The target is the ferrous iron transporter FeoA-like domain-containing protein from Eubacteriales.

Target sequence: MTHIVQLTELKRGEKAVITELISFKEMRRRLQDMGMIEGTTVECVGKSPLGDPCAFLIRGAVIALRKEDAGSVMVECSD

Starting antibody Fv, with its heavy (H:) and light (L:) chains each numbered sequentially: VH: QVQLVQSGAEVKKPGSSVKVSCKASGGTFSLSTFHWVRQAPGQGLEWIGRIIILSNIINYNQKFKGRATITADKSTSTAYMELSSLRSEDTAVYYCARTLQIPEEVSEYWGQGTLVTVSS VL: QIQLTQSPSSLSASVGDRVTITCSASSSVQLMYWYQQKPGKAPKAWIYYASNLESGVPSRFSGSGSGTDYTLTISSLQPEDFATYYCQQRLSYPFTFGGGTKVEIK

Folding the sequences together gives this model.
Amino acid sequence: MTHIVQLTELKRGEKAVITELISFKEMRRRLQDMGMIEGTTVECVGKSPLGDPCAFLIRGAVIALRKEDAGSVMVECSD
Amino acid sequence: QVQLVQSGAEVKKPGSSVKVSCKASGGTFSLSTFHWVRQAPGQGLEWIGRIIILSNIINYNQKFKGRATITADKSTSTAYMELSSLRSEDTAVYYCARTLQIPEEVSEYWGQGTLVTVSS
Amino acid sequence: QIQLTQSPSSLSASVGDRVTITCSASSSVQLMYWYQQKPGKAPKAWIYYASNLESGVPSRFSGSGSGTDYTLTISSLQPEDFATYYCQQRLSYPFTFGGGTKVEIK
Repeated sequence: MTHIVQLTELKRGEKAVITELISFKEMRRRLQDMGMIEGTTVECVGKSPLGDPCAFLIRGAVIALRKEDAGSVMVECSD
Repeated sequence: QVQLVQSGAEVKKPGSSVKVSCKASGGTFSLSTFHWVRQAPGQGLEWIGRIIILSNIINYNQKFKGRATITADKSTSTAYMELSSLRSEDTAVYYCARTLQIPEEVSEYWGQGTLVTVSS
Repeated sequence: QIQLTQSPSSLSASVGDRVTITCSASSSVQLMYWYQQKPGKAPKAWIYYASNLESGVPSRFSGSGSGTDYTLTISSLQPEDFATYYCQQRLSYPFTFGGGTKVEIK
């Protein structure tokens, strides 16, 4: 069963497809420039020892996002 | 400038199929999501399904799963919705809606609607 | 599936009145949208993510809410605001609509 969650809710090893960005202007531009666009697959590959930031694999690159940034990315994942 | 132009009205017999087209111009087709929504005469709006073009991910309202088929053709920038095994209750105006996410805003555009009449 | 209940189903108000339309979800949602539809026309996207106005929507419109309770408010009703307004959630499949609120100008 597929469902929509915030990117911050992905656990290590989970993959999802980006459905919407809730952020605007500079943050949305920055996320989109990193490949965070609707339809792109993203995977949570790890979290820092403090749980924030988290590392995500997107379009072959690993990027770190803080909870604030990742929380504005909505994704569809499977159970 | 984004525009969505839908195919013309159709009159269908029960048991047949209809395929409605939604030709998009403007914006980047592959960065769009298309929704299909219908409205029976005098009634509200009912979501049929959607396609995320970039990943070809399609989700259906379970009510229509098995009868509705949503597709897209990138070469002609056209989205399609086909509904099979038509019944009189399927008489409605069928709309396509296109969502584009740009840095400044989320833009959503609707086609003009396609009346499908199912009668014997 | 998530049910959206709009209130009222219809209303009549005078030009200049403040009008509030509510949309109540059967469970918590984050992705609430509003549409304006005039008779014989396609719906128009009006408000996205609960509170953001689509381009071209007059500033007398506002949206608010979170969780299960959402509102669309018209601060000073104008004759061109005669329409039916629908809410829609896009968090849980199927992406259900509310039943609509018909706004009539006295």

Every structure and binding outcome described here is a computational prediction rather than a measurement.

## Variant 1: H:Glu105

With H:Glu105 to Tyr in CDR-H3, the antibody is expected to bind about as well as the starting design, which is the reference until a variant outranks it. The glutamate only grazes target Phe24 and Arg28, and the tyrosine finds no lasting partner. H:Gln101 gains a hydrogen bond to target Glu20 without evident benefit, and the mutation is dropped.

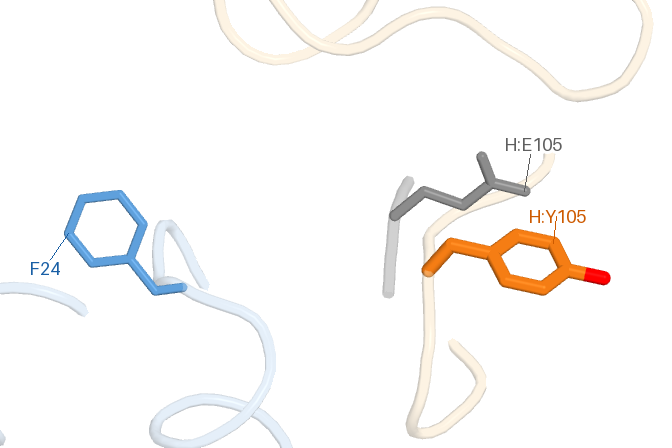
H:Glu105 to Tyr near target Phe24, with the old side chain gray, the new one orange and the target blue. Throughout, dashed lines are the polar contacts of just the one model drawn; the discussion ignores those that don't recur across predictions.

## Variant 2: H:Arg50

Mutating H:Arg50 to Tyr in CDR-H2 is expected to give a much weaker binder. The arginine forms a salt bridge with Glu76 on a target strand, which a neutral ring cannot reproduce. That loss is a plausible cause, although the variant's modelled placement is too uncertain to interpret.

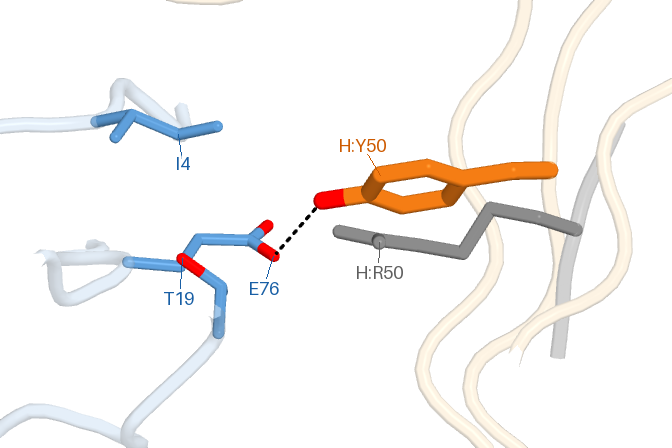
H:Arg50 to Tyr, with target Ile4, Thr19 and Glu76.

## Variant 3: H:Ile102

H:Ile102 to Thr in CDR-H3 leaves expected binding essentially unchanged and is not kept. Both residues hydrogen-bond to target Arg28 through their backbone, which may explain why a smaller, more polar side chain is tolerated. Next door, H:Gln101 stops packing against target Glu20.

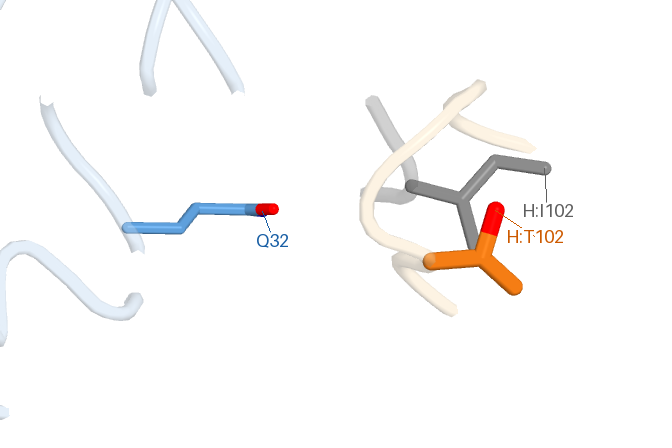
H:Ile102 to Thr beside target Gln32.

## Variant 4: L:Leu31

The variant carrying L:Leu31 to Ile in CDR-L1 is expected to be a stronger binder and becomes the reference. Leucine merely brushes target Glu20 and Ile22, whereas isoleucine rests against Glu20 and Met74. Branching closer to the backbone appears to fit this surface better. H:Glu104 also gains packing with target Lys25, and L:Tyr49 with target Leu21.

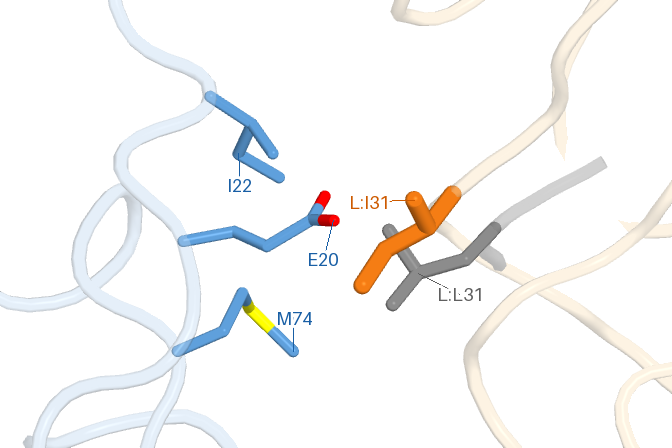
L:Leu31 to Ile among target Glu20, Ile22 and Met74.

## Variant 5: H:Arg50

On the updated reference, H:Arg50 to Tyr is again expected to make a far weaker binder. The tyrosine only skims target Ile4, Thr19 and Glu76, and the salt bridge is gone. H:Gln101 also loses hydrogen bonds to target Gln32 and Glu38, suggesting that the charge pair helps hold other parts of the interface in register.

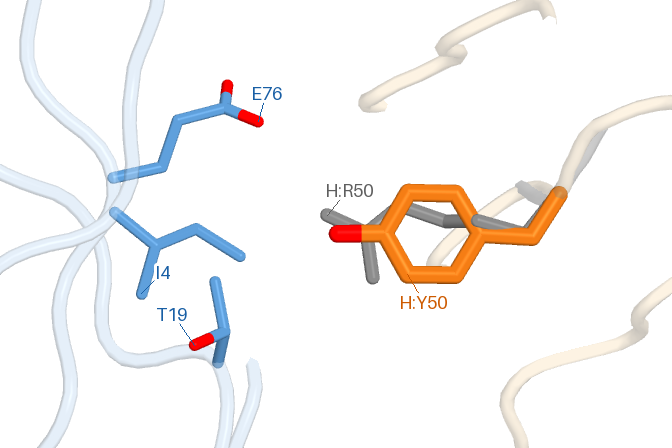
H:Arg50 to Tyr near target Ile4, Thr19 and Glu76.

## Variant 6: H:Leu100

H:Leu100 to Arg in CDR-H3 yields what is expected to be a stronger binder, and it is carried forward. Neither side chain holds a persistent contact with the target. Elsewhere, L:Ile31 gains packing against target Ile22, while L:Tyr93 loses packing against target Glu76. These contacts do not explain the improvement.

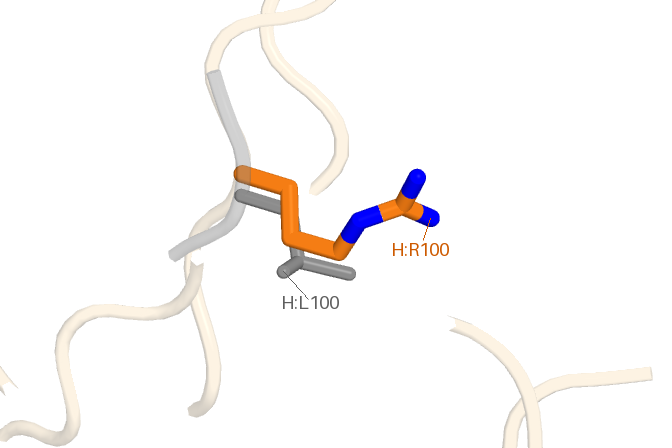
H:Leu100 to Arg, with no target residue close enough to draw.

## Variant 7: H:Thr33, H:Glu104 and L:Glu54

Together, H:Thr33 to Lys, H:Glu104 to Asp and L:Glu54 to Ala are expected to produce a stronger binder, and all three enter the reference. In CDR-H1, threonine offers a hydrogen bond to target Glu38. The longer, positive lysine lies against that residue, forms salt bridges with it and Glu20, and hydrogen-bonds to the backbone of target Thr19. H:Gln101 gives up its own bond to that backbone but gains packing with target Leu21, Arg28 and Glu38.

H:Asp104 preserves a salt bridge from CDR-H3 to target Arg29, and position L:54 in CDR-L2 has no stable contact in either form. Lysine is the likeliest contributor, though this variant cannot separate the mutations.

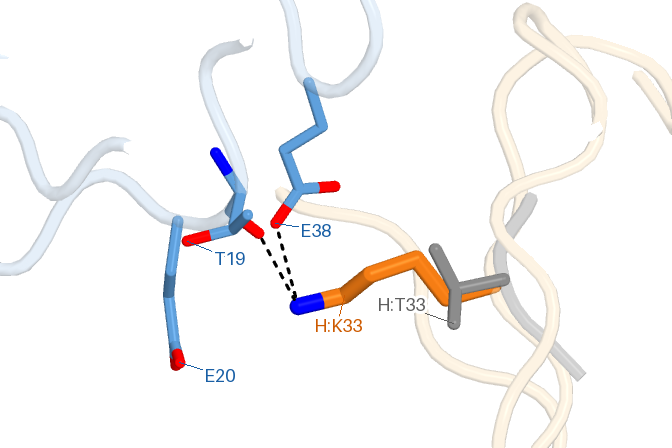
H:Thr33 to Lys, with target Thr19, Glu20 and Glu38.

## Variant 8: H:Arg50, H:Gln101 and H:Ile102

Combining H:Arg50 to His, H:Gln101 to Met and H:Ile102 to Asp is expected to give a much weaker binder. Histidine, shorter and mostly neutral, loses the salt bridge to target Glu76. Methionine still packs against the target but lacks the glutamine residue's hydrogen bonds to target Leu21 and Gln32, while aspartate keeps the backbone bond to target Arg28. The tyrosine variants make H:Arg50 a suspect, but its share is unresolved.

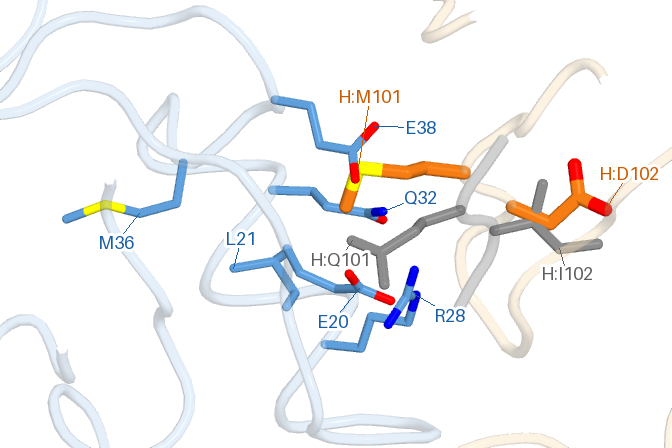
H:Gln101 to Met and H:Ile102 to Asp near target Leu21, Arg28, Gln32 and Glu38.

## Variant 9: H:Gln101, H:Pro103 and L:Tyr49

With H:Gln101 to Glu, H:Pro103 to Tyr and L:Tyr49 to Val, a comparable binder is expected, and the reference stands. Glutamate pairs with target Arg28 but sits near the like charge of Glu38. H:Tyr103 loses proline's contacts with target Lys25 and Arg29. In CDR-L2, valine retains packing with target Ile22 and Phe24 but none of the tyrosine's hydrogen bonds. The new salt bridge, along with added packing of H:Val106 against target Phe24 and Arg28, may offset the losses.

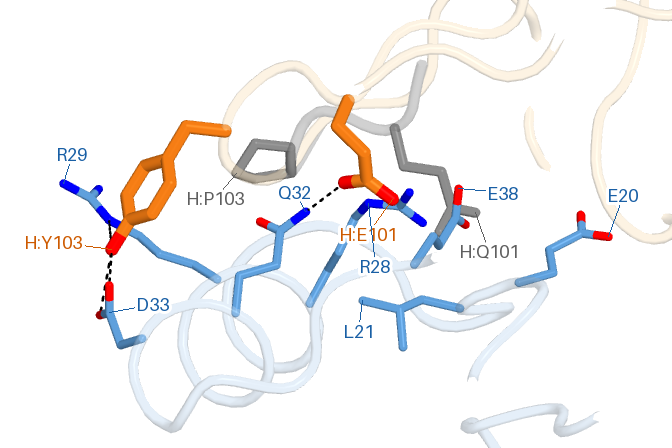
H:Gln101 to Glu and H:Pro103 to Tyr near target Arg28, Arg29, Gln32, Asp33 and Glu38.

## Variant 10: H:Lys33, H:Ile57 and L:Gln30

H:Lys33 to Thr, H:Ile57 to Leu and L:Gln30 to Ile are together expected to make little difference, and none is retained. Threonine forfeits the salt bridges to target Glu20 and Glu38. Meanwhile, H:Leu57 in CDR-H2 extends its packing from target Val17 to Glu76, and L:Ile30 in CDR-L1 reaches target Met74 as well as Gln6. This broader contact may compensate.

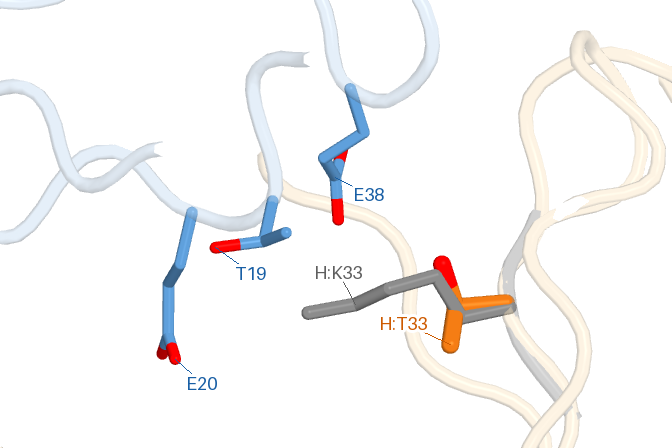
H:Lys33 to Thr beside target Thr19, Glu20 and Glu38.

## Variant 11: L:Ile31, L:Asn52 and L:Tyr93

A variant with L:Ile31 to Arg, L:Asn52 to Trp and L:Tyr93 to Asn is expected to be a far weaker binder. Arginine keeps contact with target Ile22 but loses Met74, and tryptophan lies against target Phe24 as asparagine does. In CDR-L3, the short L:Asn93 loses the ring's packing with target Ile4 and Glu76 and its hydrogen bond to Glu76. Poorer coverage of these nonpolar patches probably contributes, as may the loss of the bridge from H:Lys33 to target Glu20.

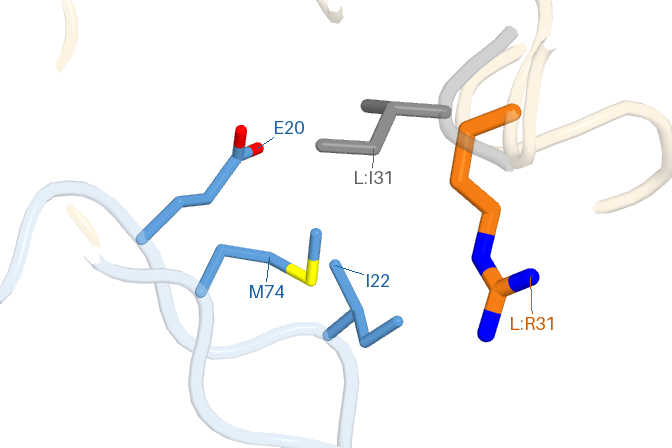
L:Ile31 to Arg among target Glu20, Ile22 and Met74.

## Variant 12: H:Lys33, H:Ser55 and H:Glu105

After H:Lys33 to Thr, H:Ser55 to Ala and H:Glu105 to Tyr, a weaker binder is expected. Threonine replaces the lysine's salt bridges with a hydrogen bond to target Glu38, while alanine in CDR-H2 preserves packing with target Gly39. CDR-H3 loses backbone hydrogen bonds from H:105 to target Arg28 and from H:Pro103 to target Lys25. Both the missing charge and the looser loop may matter.

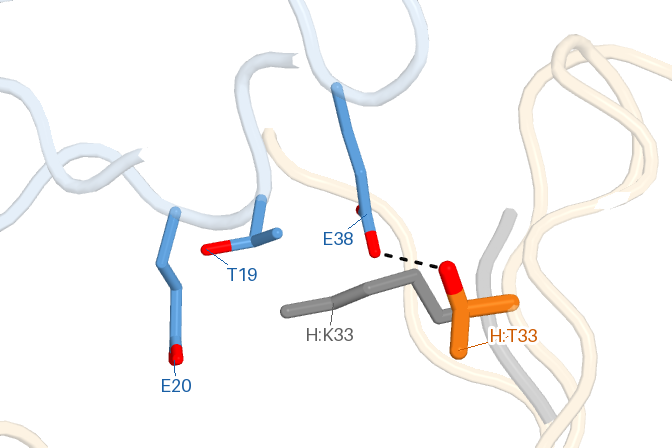
H:Lys33 to Thr, with target Thr19, Glu20 and Glu38.

## Variant 13: H:Lys33

H:Lys33 to Asn alone is expected to make a much weaker binder. Asparagine hydrogen-bonds to target Glu38 but loses the salt bridges and the bond to the Thr19 backbone. H:Pro103 again loses its backbone bond to target Lys25. This isolated mutation shows a predicted preference for lysine over asparagine, probably reflecting both reach and charge.

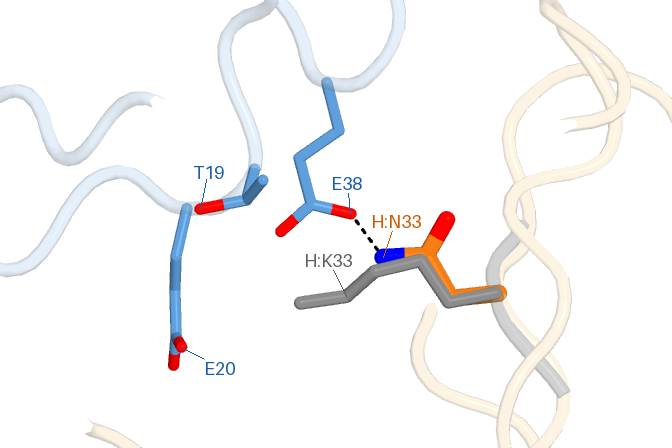
H:Lys33 to Asn near target Thr19, Glu20 and Glu38.

## Variant 14: H:Lys33, H:Gln101 and L:Gln30

The combination of H:Lys33 to Thr, H:Gln101 to Glu and L:Gln30 to Leu is expected to be a weaker binder. Glutamate again bridges to target Arg28 close to Glu38, now without the lysine that might soften the repulsion. H:Ile102 and H:Pro103 lose their backbone bonds to the target. Leucine adds packing with target Ile22 and Met74, apparently too little to compensate.

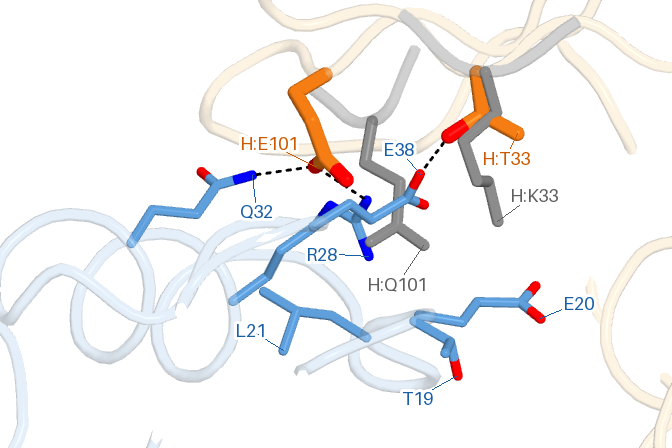
H:Gln101 to Glu and H:Lys33 to Thr near target Glu20, Arg28, Gln32 and Glu38.

## Variant 15: H:Ile52

Changing H:Ile52 to Leu in CDR-H2 is expected to yield a weaker binder. Isoleucine sits against target Thr19, whereas leucine makes only glancing contact with target Val17, Ile18, Thr19 and Gly39. Since the side chains are isomers, shape is a likelier explanation than hydrophobicity.

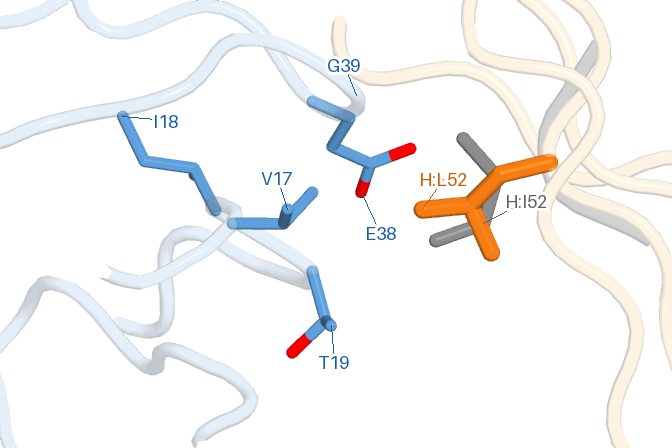
H:Ile52 to Leu among target Val17, Ile18, Thr19, Glu38 and Gly39.

## Variant 16: H:Lys33, H:Gln101 and H:Glu105

With H:Lys33 to Tyr, H:Gln101 to Lys and H:Glu105 to Thr, the antibody is expected to be a weaker binder. Tyrosine keeps the bond to the target Thr19 backbone, H:Lys101 takes over the salt bridges to target Glu20 and Glu38, and threonine retains the backbone bond to target Arg28. However, the glutamine's hydrogen bonds disappear, along with packing by H:Ile52 and H:Ser55. Supplying the charge from another loop seems insufficient in this combination.

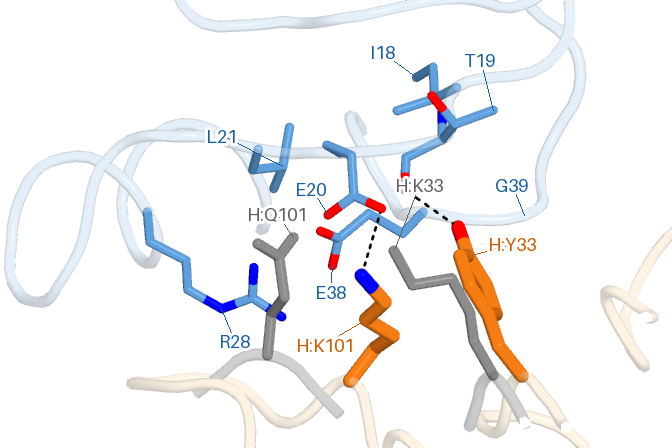
H:Gln101 to Lys and H:Lys33 to Tyr near target Thr19, Glu20, Leu21, Arg28 and Glu38.

## What the target asks of a binder

The best design is variant 7, which is expected to be a much stronger binder than the start. It carries L:Leu31 to Ile, H:Leu100 to Arg, H:Thr33 to Lys, H:Glu104 to Asp and L:Glu54 to Ala.

Final sequence: VH: QVQLVQSGAEVKKPGSSVKVSCKASGGTFSLSKFHWVRQAPGQGLEWIGRIIILSNIINYNQKFKGRATITADKSTSTAYMELSSLRSEDTAVYYCARTRQIPDEVSEYWGQGTLVTVSS VL: QIQLTQSPSSLSASVGDRVTITCSASSSVQIMYWYQQKPGKAPKAWIYYASNLASGVPSRFSGSGSGTDYTLTISSLQPEDFATYYCQQRLSYPFTFGGGTKVEIK

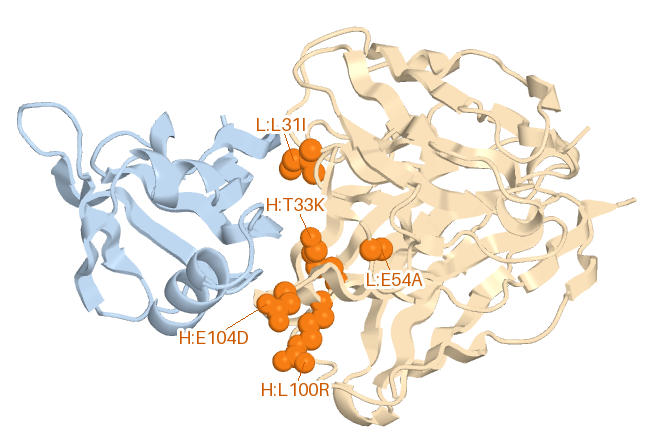
The final complex, with the target pale blue, the binder pale orange and side chains that differ from the start as orange spheres.

The predictions favor long, positive side chains facing the target's glutamates: arginine at H:50 for Glu76, and lysine at H:33 for Glu20 and Glu38. They prefer isoleucine to leucine at H:52, against target Thr19, and at L:31, against target Ile22 and Met74. Arginine is also favored at H:100, for reasons the contacts leave open.

Around these positions, the best model covers target Ile4 with L:Leu91, L:Tyr93 and L:Phe95, and target Phe24 with L:Tyr48 and L:Tyr49. CDR-H3 holds target Lys25, Arg28 and Gln32 largely through backbone hydrogen bonds and tolerates the single substitutions at H:102 and H:105, while an acidic residue at H:104 meets target Arg29.

The predictions argue against removing the charge at H:50, or at H:33 without compensating contacts. More tentatively, because the evidence comes from combined mutations, they disfavor an acid at H:101 when H:Lys33 is absent, and charged or small polar replacements for L:Ile31 and L:Tyr93.